Biochemist: Which surface of this Sulfuricurvum endonuclease does the antibody Fv cover?

The target sequence is: MKSSEKAYTLYILKCSDDTYYTGIAVDIEKRLNEHNTSEKGAKYTRSRRPVILMYSETCTDKSTALKRELAIKRMKRAQKEALWTCG

The starting Fv is: VH: EVQLVQSGAEVKKPGASVKVSCKASGYTFTDHPMHWVRQAPGQGLEWIGGINPKYGVAYYRRKFQGRVTMTADTSTSTVYMELSSLRSEDTAVYYCARLRTILSRPSFFFDYWGQGTLVTVSS VL: DVQVTQSPSSLSASVGDRVTITCRSSQSLSKIIARNYFSWYLHKPGKAPQLLIYDVSYRASGVPDRFSGSGSGTDFTLTISSLQPEDFATYYCLQRNVGQRTFGQGTKVEIK

Here is the predicted structure of the unmutated complex.
């Protein structure tokens, strides 16, 4: 089994103001905790707590995760919502 | 009253395609995703995929990817599921089911179901 | 893919009996994955499936008080406190996991 590449999780959060935040992380559990409780969270989400994980998917490496993140950020709200309501 | 009414039973040969319809009434069609679930004889329920009827965006279970297509016609409030390259193991009752979400939290369940459509694949 | 193992696969019971059905997920639902992705359905031959319980423990509209749901992590339970004649059916749990939805294989509840 190859072990040299880190898997990244692409994720979408629903913020308290009903907006969505998209990001990537190696450890989604740690990252979500940072978004909700720590100054290490993103500026956008710190003022919009609590945030709720709505969607995640595993990517094989950081480059793939970054491309996927960009693609998702270009989606309209309804297209993002389809990721968890249709999948 | 919410109703989902499906098209009638189909008999197909292996290798053919089938297209099952699900007509919705009693609610705003574009506000709720529609999913498809099947049950083969003697088997449990199996999720196939779902579609957002407003934008036509669909997602399919990996085992059906490449063989299933879901579409929606907003003018008739009807969702379609087409399954191609049919095999005998595709013999099943196919159900459409409306997905309900609770806007204040991530809650996803099937609150209304169609009556089912029997698709039989036999030589 | 996440596997959901439902037990028992069948059972025989009498009217008035307490019935317990369990689903176990191959993966724990962490607090980070939005919980309440777990629901229970009743299915009778020749009829459409019917929602009983959503978000682990909430009864759907019109579902009698004798039905209750509970659980967390990997283990989820549907309980029928006093079985009635109309409750003889097959019961399915449904777990949504990221990118998929998985039914348990079902529990057929038969009259003894």

Structural biologist: It covers the C-terminal helix and tail, from Ala78 to Gly87, a strand surface around Met54, and a second helix at Glu29 and Leu32. All structures here are computed, and the outcomes are predictions drawn from them, not measurements. H: and L: mark the binder's heavy and light chains, and unprefixed residues belong to the target. Numbering runs sequentially along each chain.

Biochemist: What does the swap H:G50Y do in CDR-H2?

Structural biologist: Predicted affinity decreases. H:Gly50 only grazes Cys86, and with tyrosine there the complex cannot be placed reliably. A large ring may lack room beside the target's tail, but that is an inference. The starting design remains the parent, the best so far, on which each variant is built and against which it is judged.

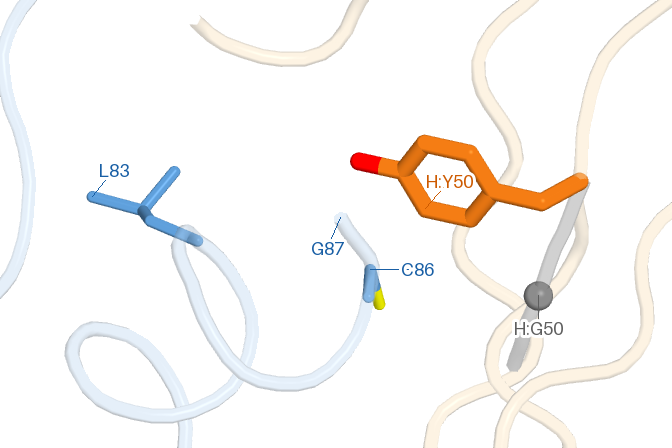
H:G50Y beside Leu83, Cys86 and Gly87, with the old residue in gray, the new one in orange and the target's residues in blue. Each close-up shows one of several predicted models, with close polar atoms joined by dashes; the text goes by what most predictions agree on, which may be fewer bonds.

Biochemist: And H:H35F, in CDR-H1?

Structural biologist: It underperforms in silico. H:His35 hydrogen-bonds to the Thr85 backbone and rests against Cys86. Phenylalanine keeps a ring but cannot make that bond, which is a plausible cause, though the variant's pose is too uncertain to confirm it.

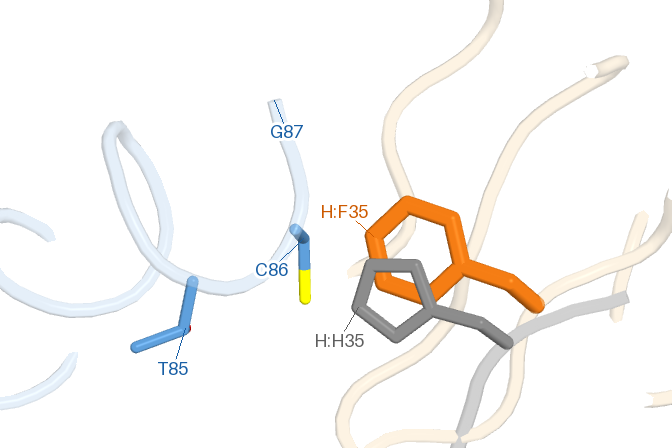
H:H35F with Thr85, Cys86 and Gly87.

Biochemist: What about L:R101A, in CDR-L3?

Structural biologist: Predicted affinity is about unchanged, so the parent stays. L:Arg101 hydrogen-bonds to the backbones of Trp84, Thr85 and Gly87, whereas alanine makes no lasting contact. The binder shifts, losing some packing on Ile52, Ala82 and Leu83, while L:Ile33 meets Tyr55 and L:Gly99 forms a backbone hydrogen bond with Gly87. Those gains may offset the losses.

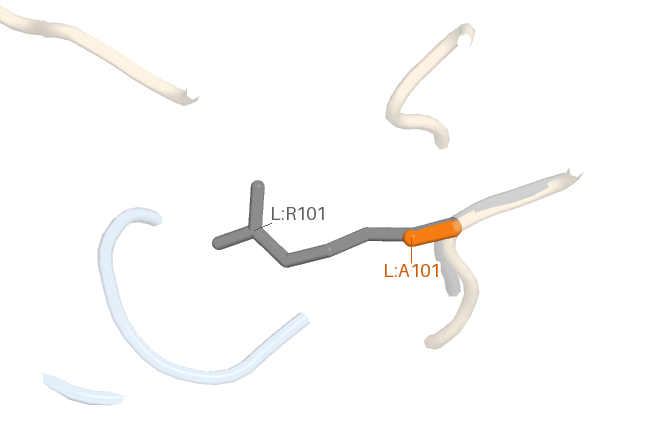
L:R101A, with the parent superimposed on the variant's pose.

Biochemist: How does L:Y37R fare in CDR-L1?

Structural biologist: Predicted affinity increases greatly, and this variant becomes the parent. L:Tyr37 hardly reaches Met54, but arginine hydrogen-bonds to both the backbone and the side chain of Ser56. Its long reach and several hydrogen-bond donors seem well suited to this polar spot on the strand. Elsewhere, L:Ile33 gains packing on Ile28, while L:Val98 leaves Ser56 and L:Arg101 loses its bond to Trp84.

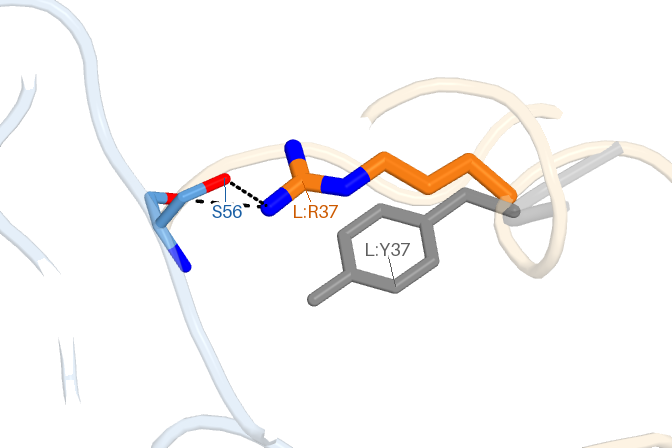
L:Y37R beside Ser56, with the parent superimposed on the variant's pose.

Biochemist: What happens with H:H35S+L:R101A?

Structural biologist: The pair is computed to be strongly unfavorable. In the parent, H:His35 bonds to the Thr85 backbone and L:Arg101 to the Gly87 backbone. With both shortened, no trustworthy pose emerges, perhaps because the tail loses two anchors at once. The alanine swap alone is neutral on the earlier parent, but that does not prove serine is to blame here.

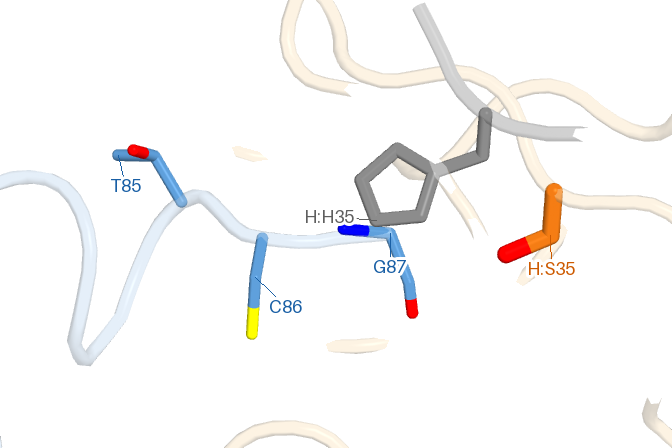
H:H35S with Thr85, Cys86 and Gly87.

Biochemist: And H:I51L+H:S104M?

Structural biologist: This variant underperforms the parent in silico. H:Ile51 in CDR-H2 just brushes Cys86, and H:Ser104 in CDR-H3 just brushes Ile52. Their replacements do the same, so the contacts do not explain the result.

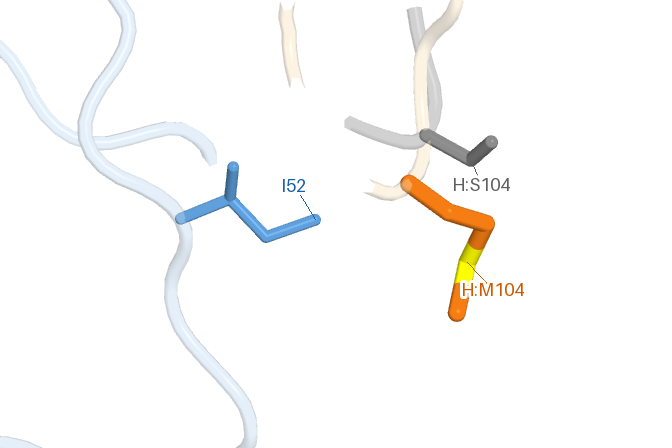
H:S104M near Ile52.

Biochemist: What does H:L103I do in CDR-H3?

Structural biologist: It is computed to be roughly neutral and is not kept. H:Leu103 lies at the fringe of Lys14 and Met54, while isoleucine settles against Lys14. The two side chains share size and hydrophobicity, so moving the branch probably changes little overall.

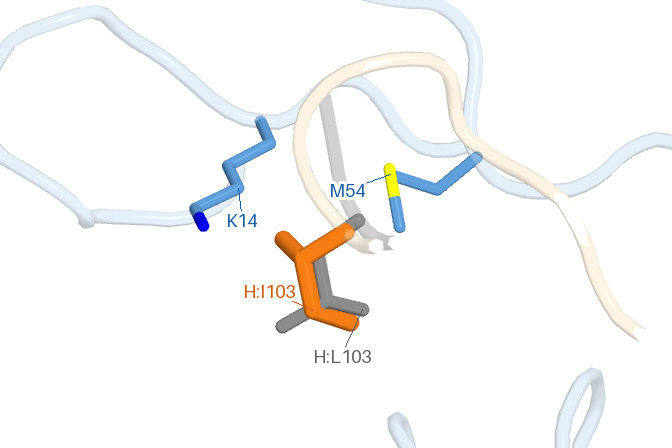
H:L103I with Lys14 and Met54.

Biochemist: How about L:R96K, in CDR-L3?

Structural biologist: Predicted affinity decreases. L:Arg96 has only marginal contact with Trp84 and Gly87 in this parent. Lysine keeps the positive charge and packs against Trp84, but H:Tyr59 loses its contact with Ala82. That loss on the helix may outweigh the local gain.

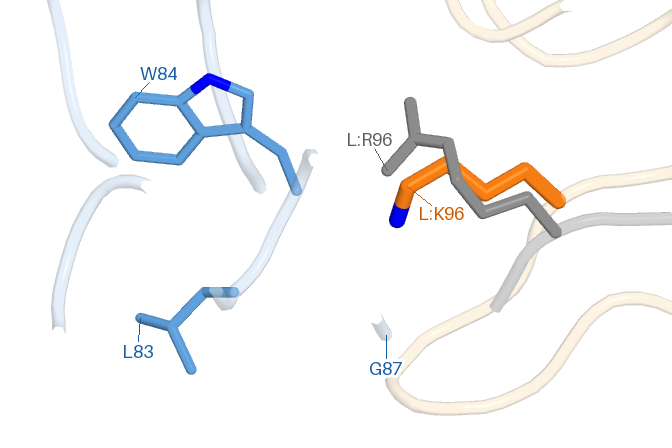
L:R96K with Leu83, Trp84 and Gly87.

Biochemist: And H:V57I, in CDR-H2?

Structural biologist: It outperforms the parent in silico and is carried forward. H:Val57 packs only against Ala82, whereas isoleucine also reaches Ala78 and Gln79. Alanines leave a helix face low and open, and one extra carbon appears to fill the space above it. L:Arg101 also regains its bond to the Trp84 backbone.

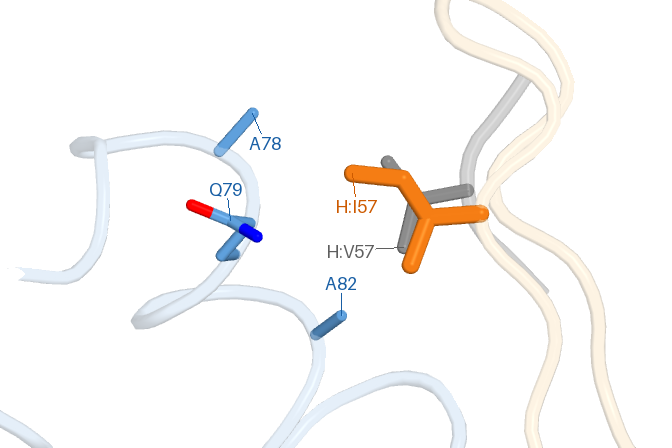
H:V57I with Ala78, Gln79 and Ala82.

Biochemist: What comes of H:G50I+H:F108E?

Structural biologist: Predicted affinity decreases sharply. H:Phe108 in CDR-H3 lies against Trp84 and Thr85, and glutamate holds no stable contact there. H:Ile50 presses on Cys86, which glycine only skims, while H:His35 loses both its Thr85 bond and its Cys86 packing. H:Pro33 moves from Thr85 to Cys86, and new hydrogen bonds join H:Asn52 to Thr85 and H:Tyr55 to Glu81. Lost aromatic packing and crowding near H:His35 could both contribute, and this variant cannot separate them.

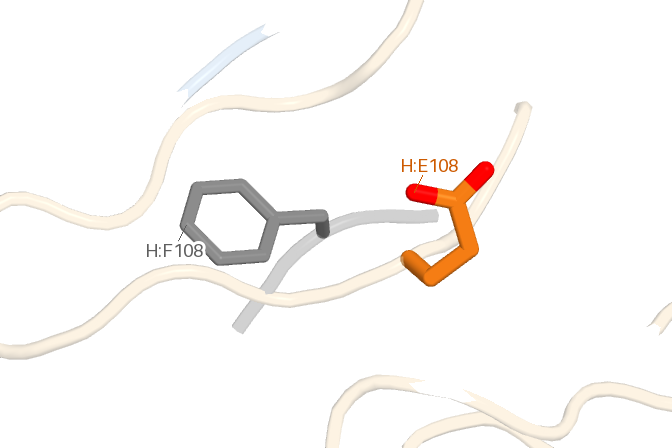
H:F108E, with the parent superimposed on the variant's pose.

Biochemist: What about H:T101V+L:V98P?

Structural biologist: The pair is computed to be favorable, and both swaps enter the parent. In CDR-H3, H:Val101 has the same faint contact with Thr85 as the threonine it replaces. In CDR-L3, L:Val98 rests on Glu57, and proline covers Tyr55 as well, although L:Arg101 again gives up its Trp84 bond. Proline often sits well against aromatic rings and can stiffen a loop, but neither swap appears alone, so the credit goes to the pair.

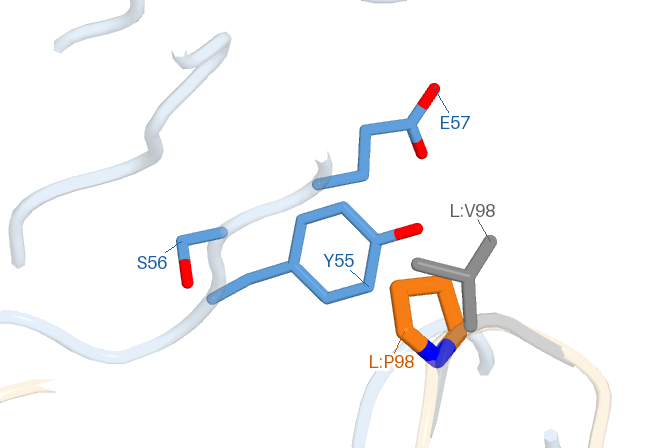
L:V98P with Tyr55, Ser56 and Glu57.

Biochemist: And H:L99K+L:I32L?

Structural biologist: It underperforms in silico. H:Leu99 in CDR-H3 packs against Thr85, while lysine only skims Trp84 and Thr85. In CDR-L1, L:Leu32 keeps the isoleucine's contacts with the target's Glu29 and Leu32 and adds Leu53. H:Pro33 and H:Asn52 gain contacts along the C-terminal helix, but H:Trp47 comes off Gly87 and H:Phe108 off Trp84. A charge in these nonpolar surroundings may be disruptive, though either swap could be responsible.

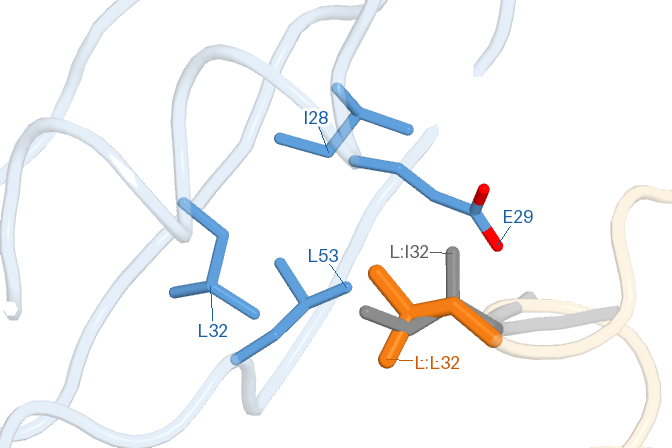
L:I32L with the target's Ile28, Glu29, Leu32 and Leu53.

Biochemist: What does H:Y55W do in CDR-H2?

Structural biologist: It performs about level with the parent in silico, so tyrosine stays. Either ring leans on Ala78. Such a small partner probably offers no further surface for the larger indole to cover.

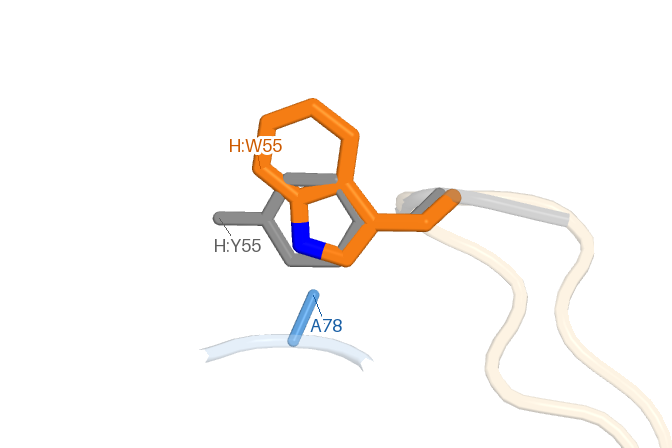
H:Y55W beside Ala78.

Biochemist: How does H:P106Y+L:P98Y fare?

Structural biologist: It is computed to be highly unfavorable. H:Pro106 in CDR-H3 sits on Met54, and tyrosine extends to Lys14 and Ile52 too. L:Tyr98 adds Ser56 to the proline's Tyr55 and Glu57. Hydrogen bonds also appear from L:Ser30 to Glu29 and from L:Arg101 to the Trp84 backbone. These gains do not account for the result. Removing two prolines may loosen the loops, or the bulky rings may strain the fit.

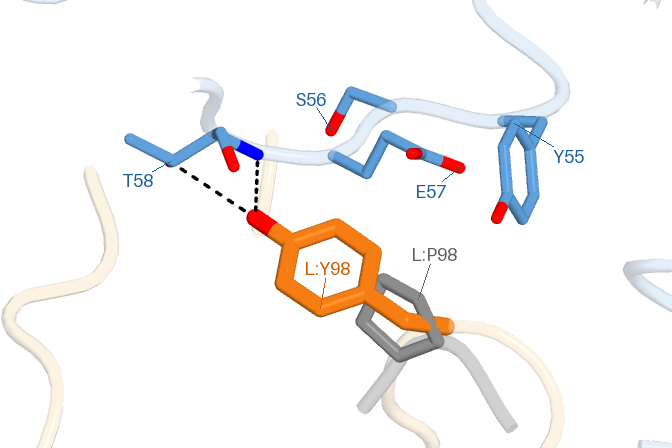
L:P98Y with Tyr55, Ser56, Glu57 and Thr58.

Biochemist: What about H:P106N?

Structural biologist: Predicted affinity decreases. Asparagine keeps the Met54 contact and adds a hydrogen bond to the Leu53 backbone, while H:Phe108 picks up Thr85 and L:Arg101 bonds to Trp84. Again the contacts alone give no reason. Proline's backbone restraint may be worth more than a bond that has to compete with water.

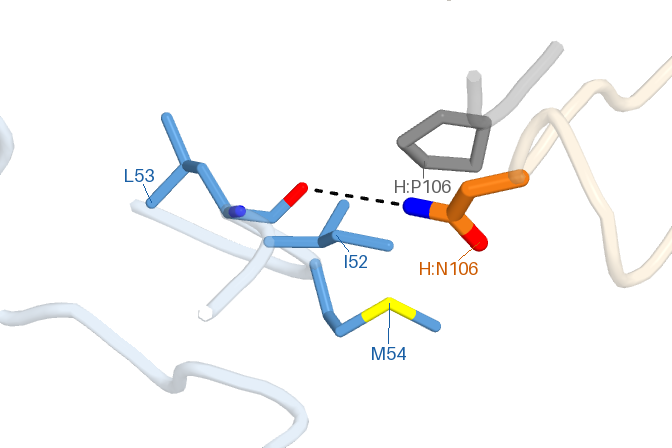
H:P106N with Ile52, Leu53 and Met54.

Biochemist: And H:P106G?

Structural biologist: It underperforms in silico. Glycine trades the proline's packing on Met54 for glancing contact with Ile52 and Met54. H:Phe108 gains Met54 and L:Arg101 bonds to Trp84, but H:Tyr59 loses Leu83. Large, polar and tiny replacements all appear in poorer variants, which suggests that proline's rigid shape matters here, although the tyrosine comes with a second swap.

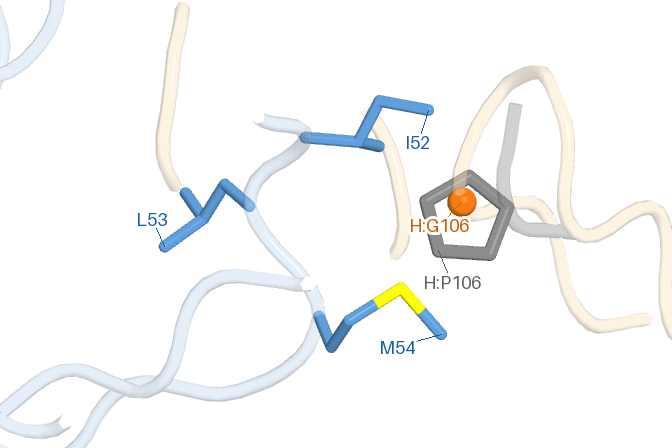
H:P106G with Ile52, Leu53 and Met54.

Biochemist: Which design is best overall?

Structural biologist: The one carrying H:V57I+H:T101V+L:Y37R+L:V98P. It far outperforms the starting Fv in silico, and its interface is modelled with confidence.

Its sequence is: VH: EVQLVQSGAEVKKPGASVKVSCKASGYTFTDHPMHWVRQAPGQGLEWIGGINPKYGIAYYRRKFQGRVTMTADTSTSTVYMELSSLRSEDTAVYYCARLRVILSRPSFFFDYWGQGTLVTVSS VL: DVQVTQSPSSLSASVGDRVTITCRSSQSLSKIIARNRFSWYLHKPGKAPQLLIYDVSYRASGVPDRFSGSGSGTDFTLTISSLQPEDFATYYCLQRNPGQRTFGQGTKVEIK

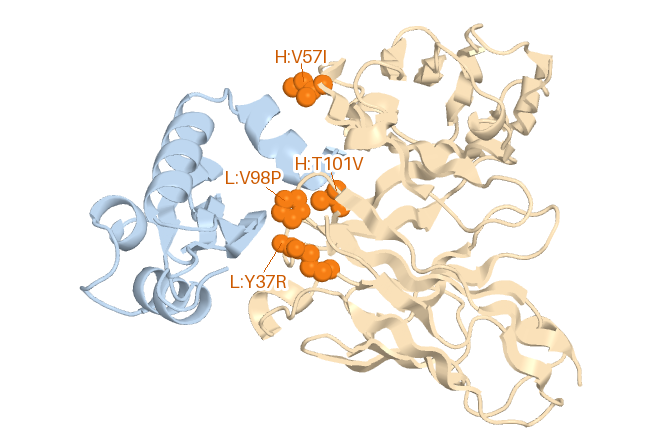
The whole final complex, with the target in pale blue, the binder in pale orange and the side chains that differ from the start as orange spheres.

Biochemist: So what does this target want from a binder?

Structural biologist: Along the strand, the predictions favor a long hydrogen-bond donor, L:Arg37, at Ser56, and a compact, rigid ring, H:Pro106, on Met54. L:Pro98 against Tyr55 and Glu57 is favored in company with H:Val101. On the second helix, the aliphatic L:Ile32 and L:Ile33 cover Ile28, Glu29 and Leu32.

On the C-terminal helix, they favor nonpolar and aromatic cover: H:Ile57 over Ala78, Gln79 and Ala82, H:Tyr55 or tryptophan on Ala78, H:Tyr59 from Ala82 toward the tail, H:Phe108 on Trp84, and H:Pro33 and H:Leu99 on Thr85. At the chain's end, H:His35 and L:Arg101 bond to the backbone and the framework residue H:Trp47 meets Gly87, though the arginine is dispensable in the starting design.

They disfavor tyrosine in place of H:Gly50, phenylalanine for H:His35, lysine for L:Arg96, and flexible replacements for H:Pro106. Charges in place of H:Leu99 or H:Phe108 are suspect too, on the evidence of paired swaps only. Extra contacts alone do not ensure higher predicted affinity, especially when they cost a loop its proline.